Side-chain changes in a minibinder against cysteine desulfurase

The target was cysteine desulfurase: MRSNQSGLLGSTVKYAVSDEAKRYTMLDNFFEQTPRGNFQYERVLSPRGHDQSAPKLKISVSKDFSELTINAVTQSGLRKIDLYKKDDRQEAREFAEYVLDDLVEQGVLVKAEA

The starting minibinder was: QRRRRRRRRRGQREGETDREFLLREYRQEIRLSAYELRHLARRRGTSAEALREARQNFNFWVQQYRRVAAQ

The two are predicted to dock like this:
């Protein structure tokens, strides 16, 4: 198992950080660089971001691009959510897949072998 | 006129103006809403209402982009 792979809880799809990703790639795609140099991304899983009850997608990438963590969490950030466990999460699940697919297209992530 | 120091928005880069940030943010929203619109248009059983809402969302972000780009 590679240490730089991650996917959403409940999903069979795994991702890795793209070999082409640079600092500017991350910043262009709304990752924030922490004081330690790592990159963090978060986005409410709603098409317009207005739904106060929707979960958030959180992605963390280490400063050397060697570690990746992908989670869906409550908006407080306190609990992980399995987007694939209940049917009432279909919209958030689909939107998370759109975001992850966009990050693949933008050169941040690649799909890894399952 | 005294120049106020602005707090950078979450995700805004150093040296990026508010205009540049909004354009970059709206471009992402356009891409994401386009993915949704294509998905719903291809899926069997998508209601006419759901498709209209997805189209309106896409158009909303295009309009926001155009308004800022024209400044």
């Amino acid at each position: 198992m590679r240490s730089n792979q991650s996917g959403l809880l409940g999903s069979t799809v795994k991702y890795a950080v793209s070999d082409e990703a640079k600092r500017y790639t991350m910043l262009d795609n709304f990752f924030e660089q922490t004081p330690r140099g790592n990159f963090q991304y978060e986005r409410v899983l709603s098409p317009r971001g207005h739904d106060q009850s929707a979960p958030k997608l959180k992605i963390s990438v280490s400063k050397d691009f060697s570690e990746l963590t992908i989670n869906a969490v409550t908006q407080s950030g306190l609990r992980k959510i399995d987007l694939y466990k209940k049917d009432d999460r279909q919209e958030a699940r689909e939107f998370a897949e759109y975001v992850l697919d966009d990050l693949v297209e933008q050169g941040v992530l690649v799909k890894a072998e399952a | 006129q005294r120049r106020r120091r602005r707090r950078r928005r979450r995700g805004q880069r150093e040296g990026e103006t508010d205009r540049e940030f909004l354009l970059r943010e709206y471009r992402q929203e356009i891409r994401l809403s386009a993915y949704e619109l294509r998905h719903l248009a291809r899926r069997r059983g998508t209601s006419a209402e759901a498709l209209r809402e997805a189209r309106q969302n896409f158009n909303f972000w295009v309009q926001q982009y155009r308004r800022v780009a024209a400044q």

All structures and binding outcomes here were predicted by computation, and none was measured.

Judged against the starting design, Gly11Leu conferred greatly improved predicted binding. Gly11, in the binder's first helix, had made a backbone hydrogen bond to target Glu32. Leucine instead packed against target Phe30 and Glu32, probably covering nonpolar surface that glycine, with no side chain, had left exposed. The change was carried forward.

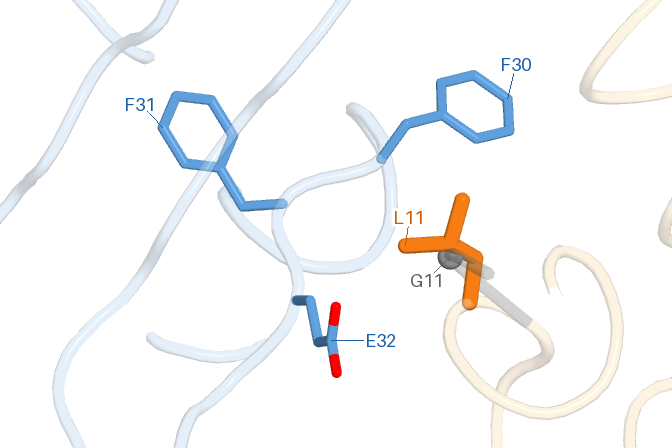
Gly11Leu is shown with the old residue in gray, the new in orange, and target Phe30, Phe31 and Glu32 in blue. Throughout, dashed lines are the polar contacts of just the one model drawn; only those that persist from model to model count as bonds in the text.

Relative to the best design so far, Tyr35Gln was predicted to bind about the same. In the binder's second helix, Tyr35 had rested against target Tyr98 and Asp102 and hydrogen-bonded to the latter. Glutamine kept only the Tyr98 contact, suggesting that the bond added little. Tyrosine stayed.

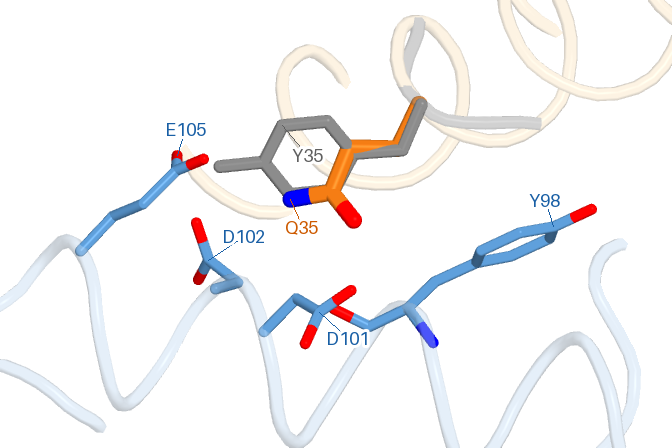
Tyr35Gln is shown beside target Tyr98, Asp101, Asp102 and Glu105.

Carrying Arg24Glu/Gln28Ser, the modeled complex appeared much less stable than the best design so far. Both original second-helix residues had touched target Phe30, and Arg24 had also hydrogen-bonded to the backbone of target Leu27 and Asp28. Glutamate's side chain cannot donate such bonds, but the mutant could not be placed reliably, and neither change could be blamed alone. Both were dropped.

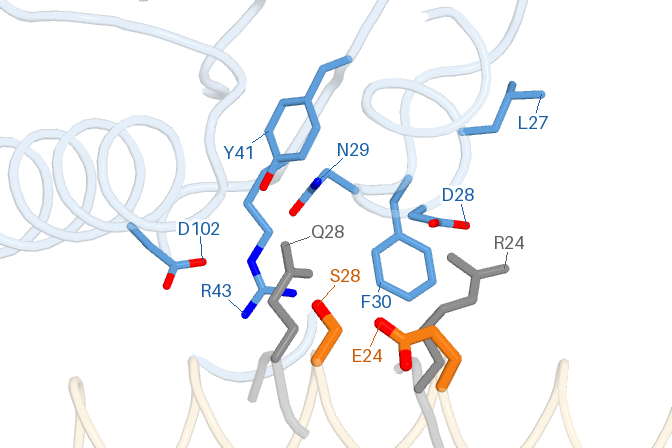
Arg24Glu/Gln28Ser is shown with target residues including Leu27, Asp28 and Phe30.

Leu11Trp sharply diminished predicted binding compared with the best design so far. Tryptophan kept leucine's contact with target Phe30, traded Glu32 for Phe31, and hydrogen-bonded to the Phe30 backbone. These contacts did not explain the loss, though the large ring may have fitted awkwardly. Leucine was retained.

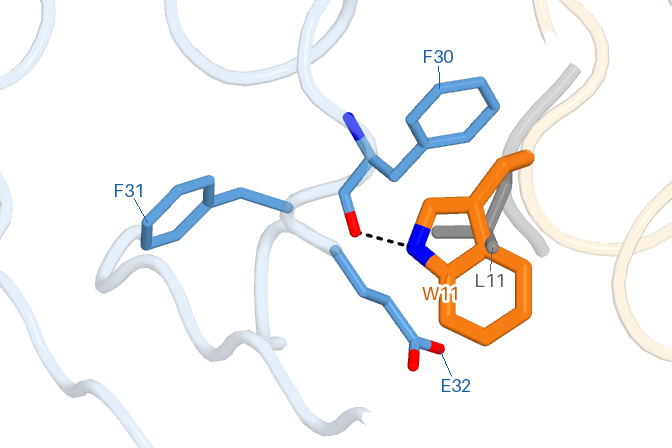
Leu11Trp is shown beside target Phe30, Phe31 and Glu32.

The Arg13Ile/Gln28Arg mutant was expected to bind better than the best design so far. In a binder loop, Ile13 gave up arginine's salt bridge to target Asp28 but still lay against Leu27 and Asp28. Binder Arg28 kept the contact with target Phe30 and added a hydrogen bond to Tyr41, despite approaching the target's positively charged Arg43. Elsewhere, binder Tyr35 lost its hydrogen bond to target Asp102. Neither change was tested alone, so the credit could not be divided. Both were carried forward.

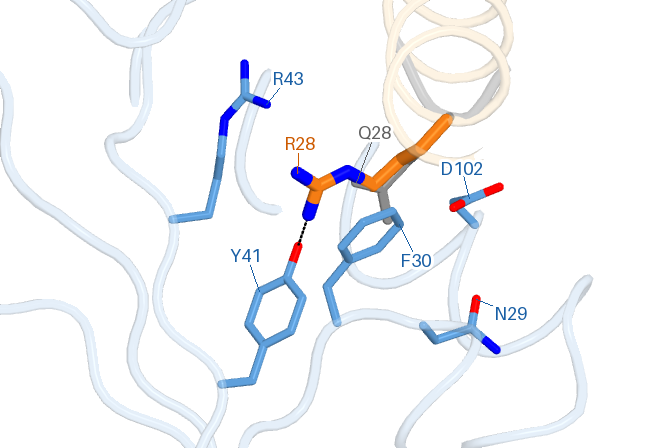
Gln28Arg is shown with target residues including Phe30, Tyr41 and Arg43.

With Arg24Phe, the computed complex looked far less stable than the best design so far, and the binder's placement was uncertain. Phenylalanine could in principle pack against target Phe30, but it cannot replace arginine's hydrogen bonds to the target backbone, a likely reason for the loss. Arginine stayed.

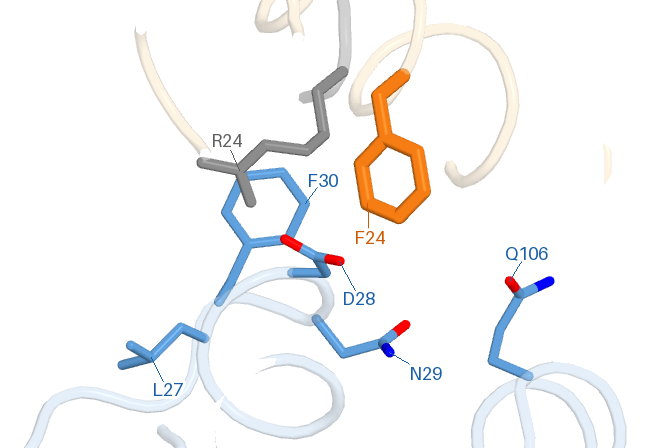
Arg24Phe is shown with target residues including Leu27, Asp28 and Phe30.

Set against the best design so far, Arg24Tyr/Asn57Leu gave much weaker predicted binding. It removed the backbone-binding arginine along with third-helix Asn57, which had hydrogen-bonded to target Arg48. No dependable arrangement emerged, and the cost of losing the asparagine remained unknown. The pair was discarded.

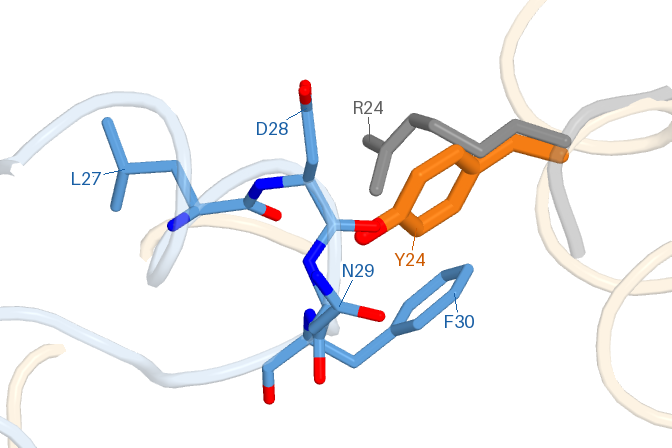
Arg24Tyr is overlaid on the earlier design's pose near target Leu27, Asp28 and Phe30.

Arg43Tyr was predicted to bind far worse than the best design so far. The binder's Arg43, in the loop after its second helix, had formed a salt bridge with target Glu94. The mutant's contacts were unclear, but neutral tyrosine cannot make that charge pair, which probably mattered. Arginine was kept.

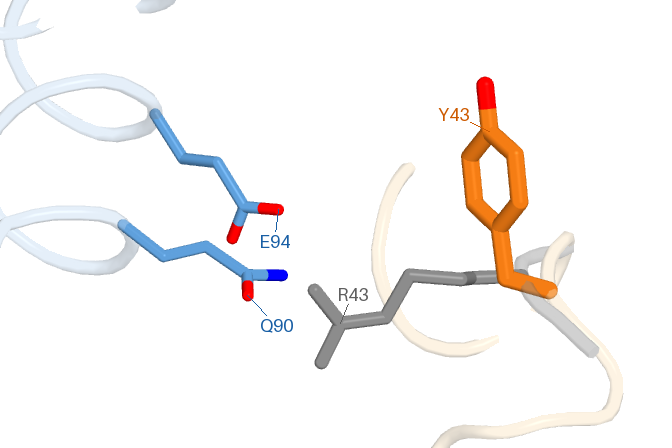
Arg43Tyr is overlaid on the earlier design's pose near target Gln90 and Glu94.

Carrying Leu40His, the modeled complex appeared about as stable as the best design so far. Either residue at this second-helix position only grazed target Glu94. Elsewhere, binder Arg7 gained a salt bridge to target Glu42, binder Asn57 and Trp61 engaged target Pro47, and binder Arg24 stopped packing against target Asp28. These shifts brought no clear benefit, and leucine stayed.

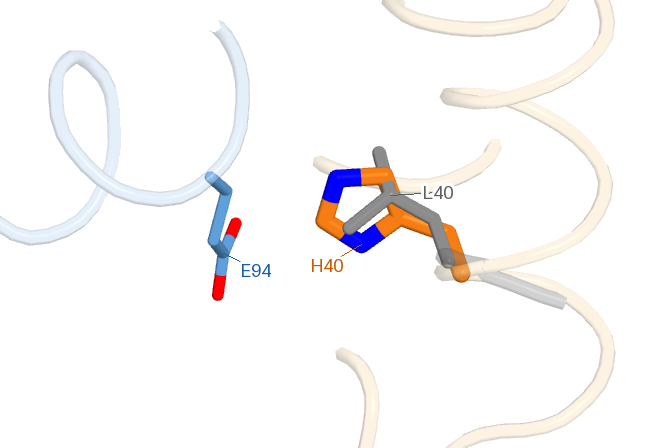
Leu40His is shown beside target Glu94.

Judged against the best design so far, Glu36Val left predicted binding essentially unchanged. In the second helix, glutamate had leaned on target Tyr98, while valine touched Phe95 as well. Binder Asn57 and Trp61 again engaged target Pro47, and binder Arg24 lost its packing against target Asp28. Gains and losses may have balanced, and the change was not kept.

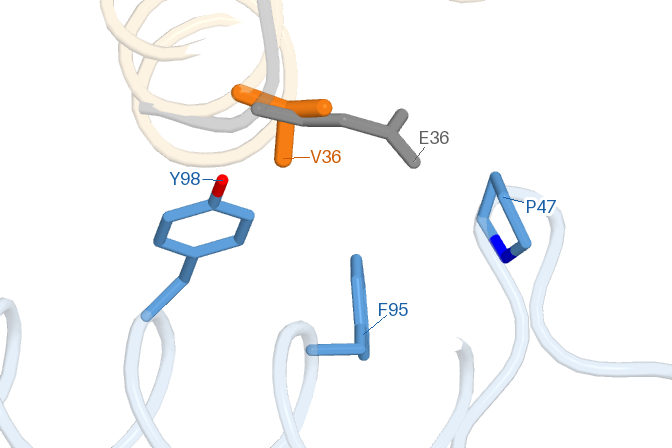
Glu36Val is shown beside target Pro47, Phe95 and Tyr98.

Relative to the best design so far, Phe21Gln was expected to bind much worse. Phe21, in the second helix, had packed against target Phe30. The mutant had no trustworthy placement, but polar glutamine was plausibly a poor substitute in a contact between aromatic rings. Phenylalanine remained.

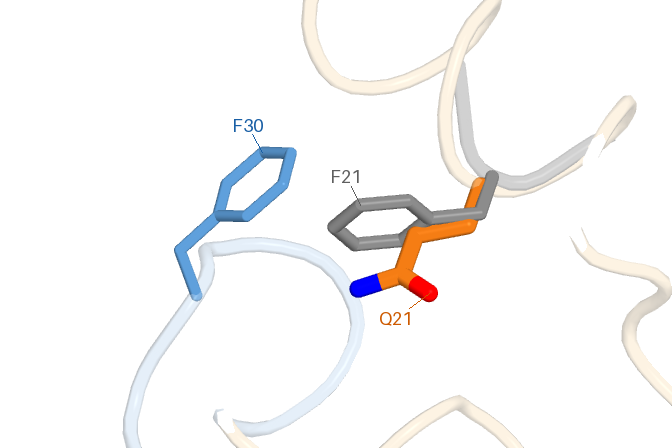
Phe21Gln is overlaid on the earlier design's pose near target Phe30.

With Arg24Asp, the predicted complex was far less stable than the best design so far, and its geometry was unresolved. Aspartate is short, cannot donate arginine's hydrogen bonds, and might repel target Asp28. Since acidic and aromatic replacements had all fared poorly, losing arginine's reach and bonding seemed the common cause. The change was rejected.

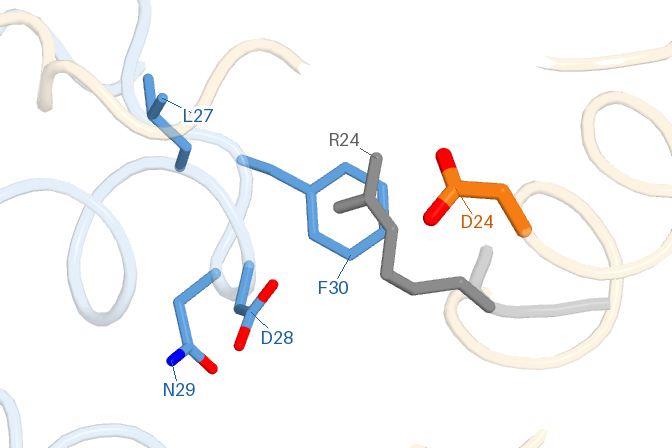
Arg24Asp is overlaid on the earlier design's pose near target Leu27, Asp28 and Phe30.

Tyr35Phe made no real difference to computed binding compared with the best design so far. Both rings lay against target Tyr98, Asp101 and Asp102. Tyrosine's hydroxyl made no hydrogen bond to the target at this stage, which probably made it easy to spare. The change was not adopted.

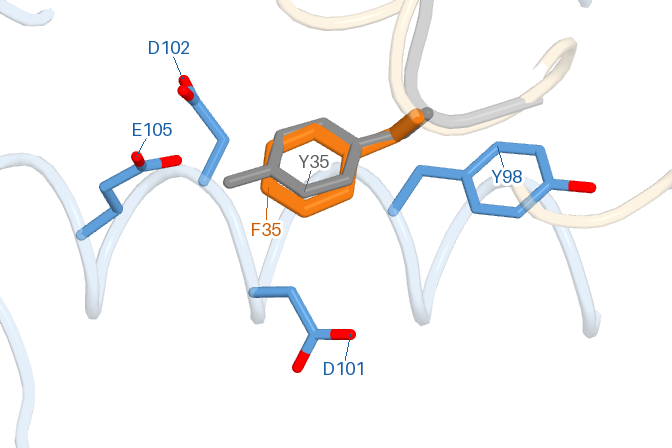
Tyr35Phe is shown beside target Tyr98, Asp101, Asp102 and Glu105.

Relative to the best design so far, Glu36Leu was predicted to bind far worse. Leucine kept glutamate's contact with target Tyr98 and added one with Pro47, so the contacts did not account for the loss. Taken with the valine result, this suggested that a nonpolar side chain was not in itself an advantage here. Glutamate stayed.

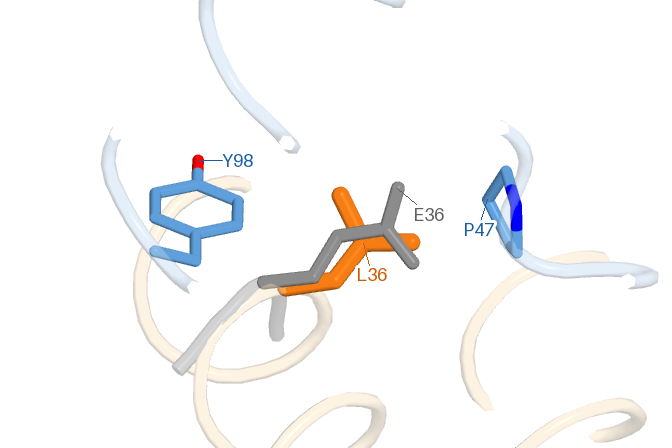
Glu36Leu is shown beside target Pro47 and Tyr98.

With Tyr35Asn, the modeled complex appeared about as stable as the best design so far. The smaller asparagine lost contact with target Asp101 and Asp102, but still touched Tyr98 and hydrogen-bonded to its backbone. Tyrosine stayed, although the position did not seem to need a ring.

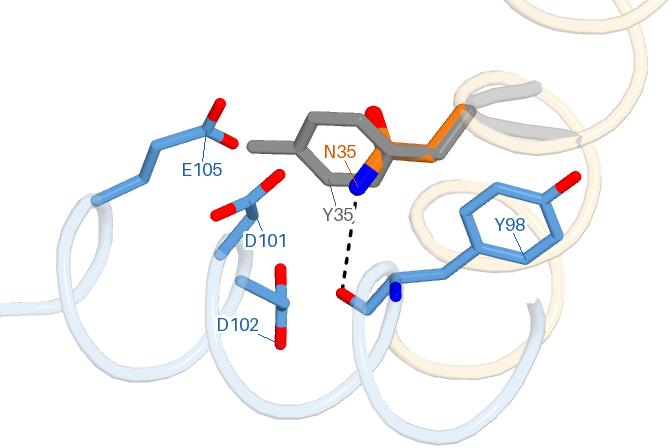
Tyr35Asn is shown beside target Tyr98, Asp101, Asp102 and Glu105.

Judged against the best design so far, Glu36Arg conferred improved predicted binding. Where glutamate had touched only target Tyr98, arginine spanned Pro47, Phe95 and Tyr98. Binder Tyr35 regained its hydrogen bond to target Asp102, and binder Trp61 gained one to the backbone of target Pro47. Arginine formed no salt bridge, so its advantage may have come from a long, flexible side chain able to reach all three residues, as neither valine nor leucine had. The change was carried forward.

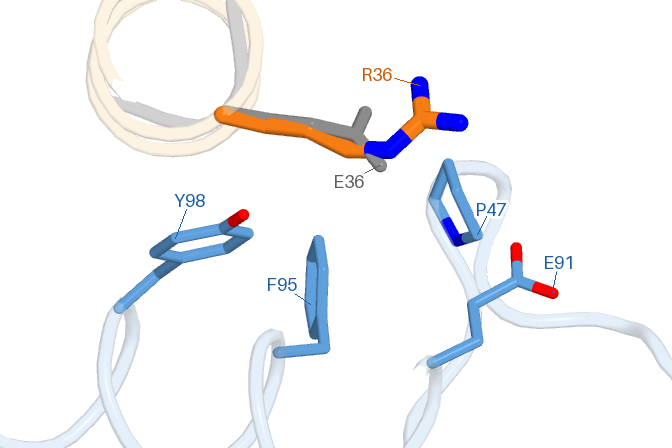
Glu36Arg is shown beside target Pro47, Glu91, Phe95 and Tyr98.

Relative to the best design so far, Arg7Tyr was expected to bind about the same. Neither residue at this first-helix position held a lasting contact with the target, so there was probably little to gain or lose. Arginine remained.

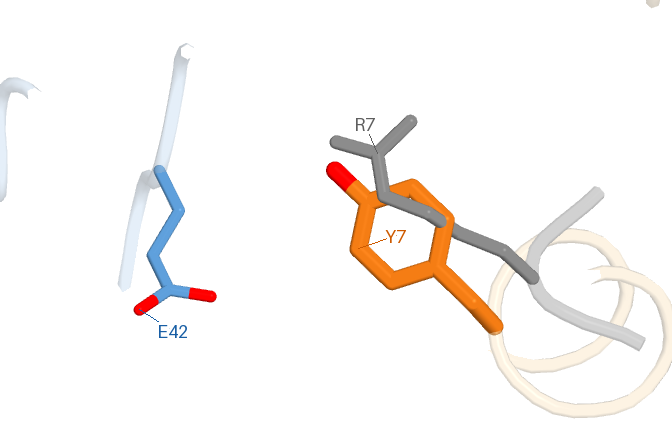
Arg7Tyr is shown with target Glu42.

Carrying His39Asn/Trp61Tyr, the computed complex looked about as stable as the best design so far. In the second helix, Asn39 preserved histidine's packing and hydrogen bond with target Tyr98 but lost contact with Glu94. In the third, Trp61 had bonded to the backbone of target Pro47 and rested on Arg48, whereas tyrosine bonded to the Arg48 backbone. Similar contacts may have stood in for the old ones. Neither change was kept.

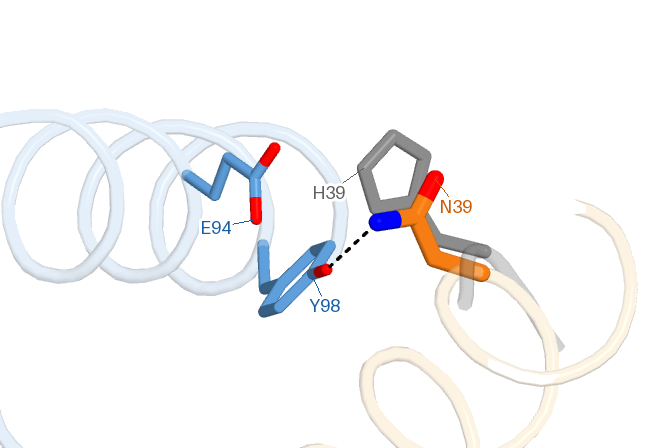
His39Asn is shown beside target Glu94 and Tyr98.

The best design overall carried Gly11Leu/Arg13Ile/Gln28Arg/Glu36Arg and was predicted to bind far better than the start: QRRRRRRRRRLQIEGETDREFLLREYRREIRLSAYRLRHLARRRGTSAEALREARQNFNFWVQQYRRVAAQ

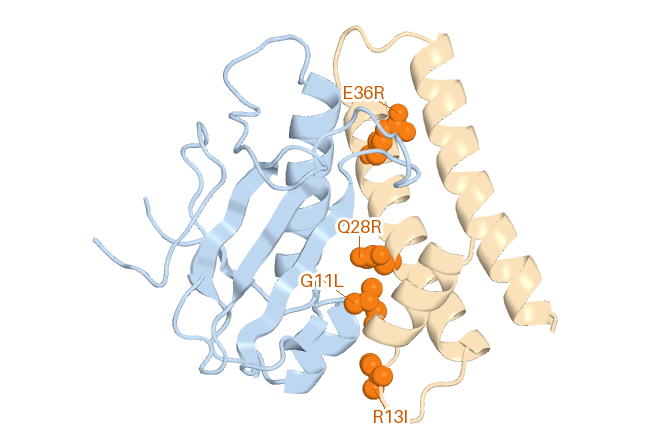
The whole final complex is shown with the target in pale blue, the binder in pale orange, and side chains that differ from the start as orange spheres.

The predictions favored a binder that surrounded target Phe30, using leucine at position 11 rather than glycine or tryptophan, and phenylalanine at 21 rather than glutamine. They favored keeping binder Arg24 for its bonds to the target backbone, avoiding acidic or aromatic replacements, and keeping binder Arg43 opposite target Glu94. Binder Ile13 and Arg28 were favored as a pair. Beside target Pro47, Phe95 and Tyr98, binder position 36 did best with a long arginine, while valine brought no gain and leucine was strongly disfavored. Binder Leu32 also packed against target Phe95 and Tyr98, while binder Glu29 and Arg31 formed salt bridges with target Arg43 and Asp102, but these three were never varied. Binder positions 7, 35 and 40, and 39 and 61 together, tolerated the changes tried without any clear predicted gain.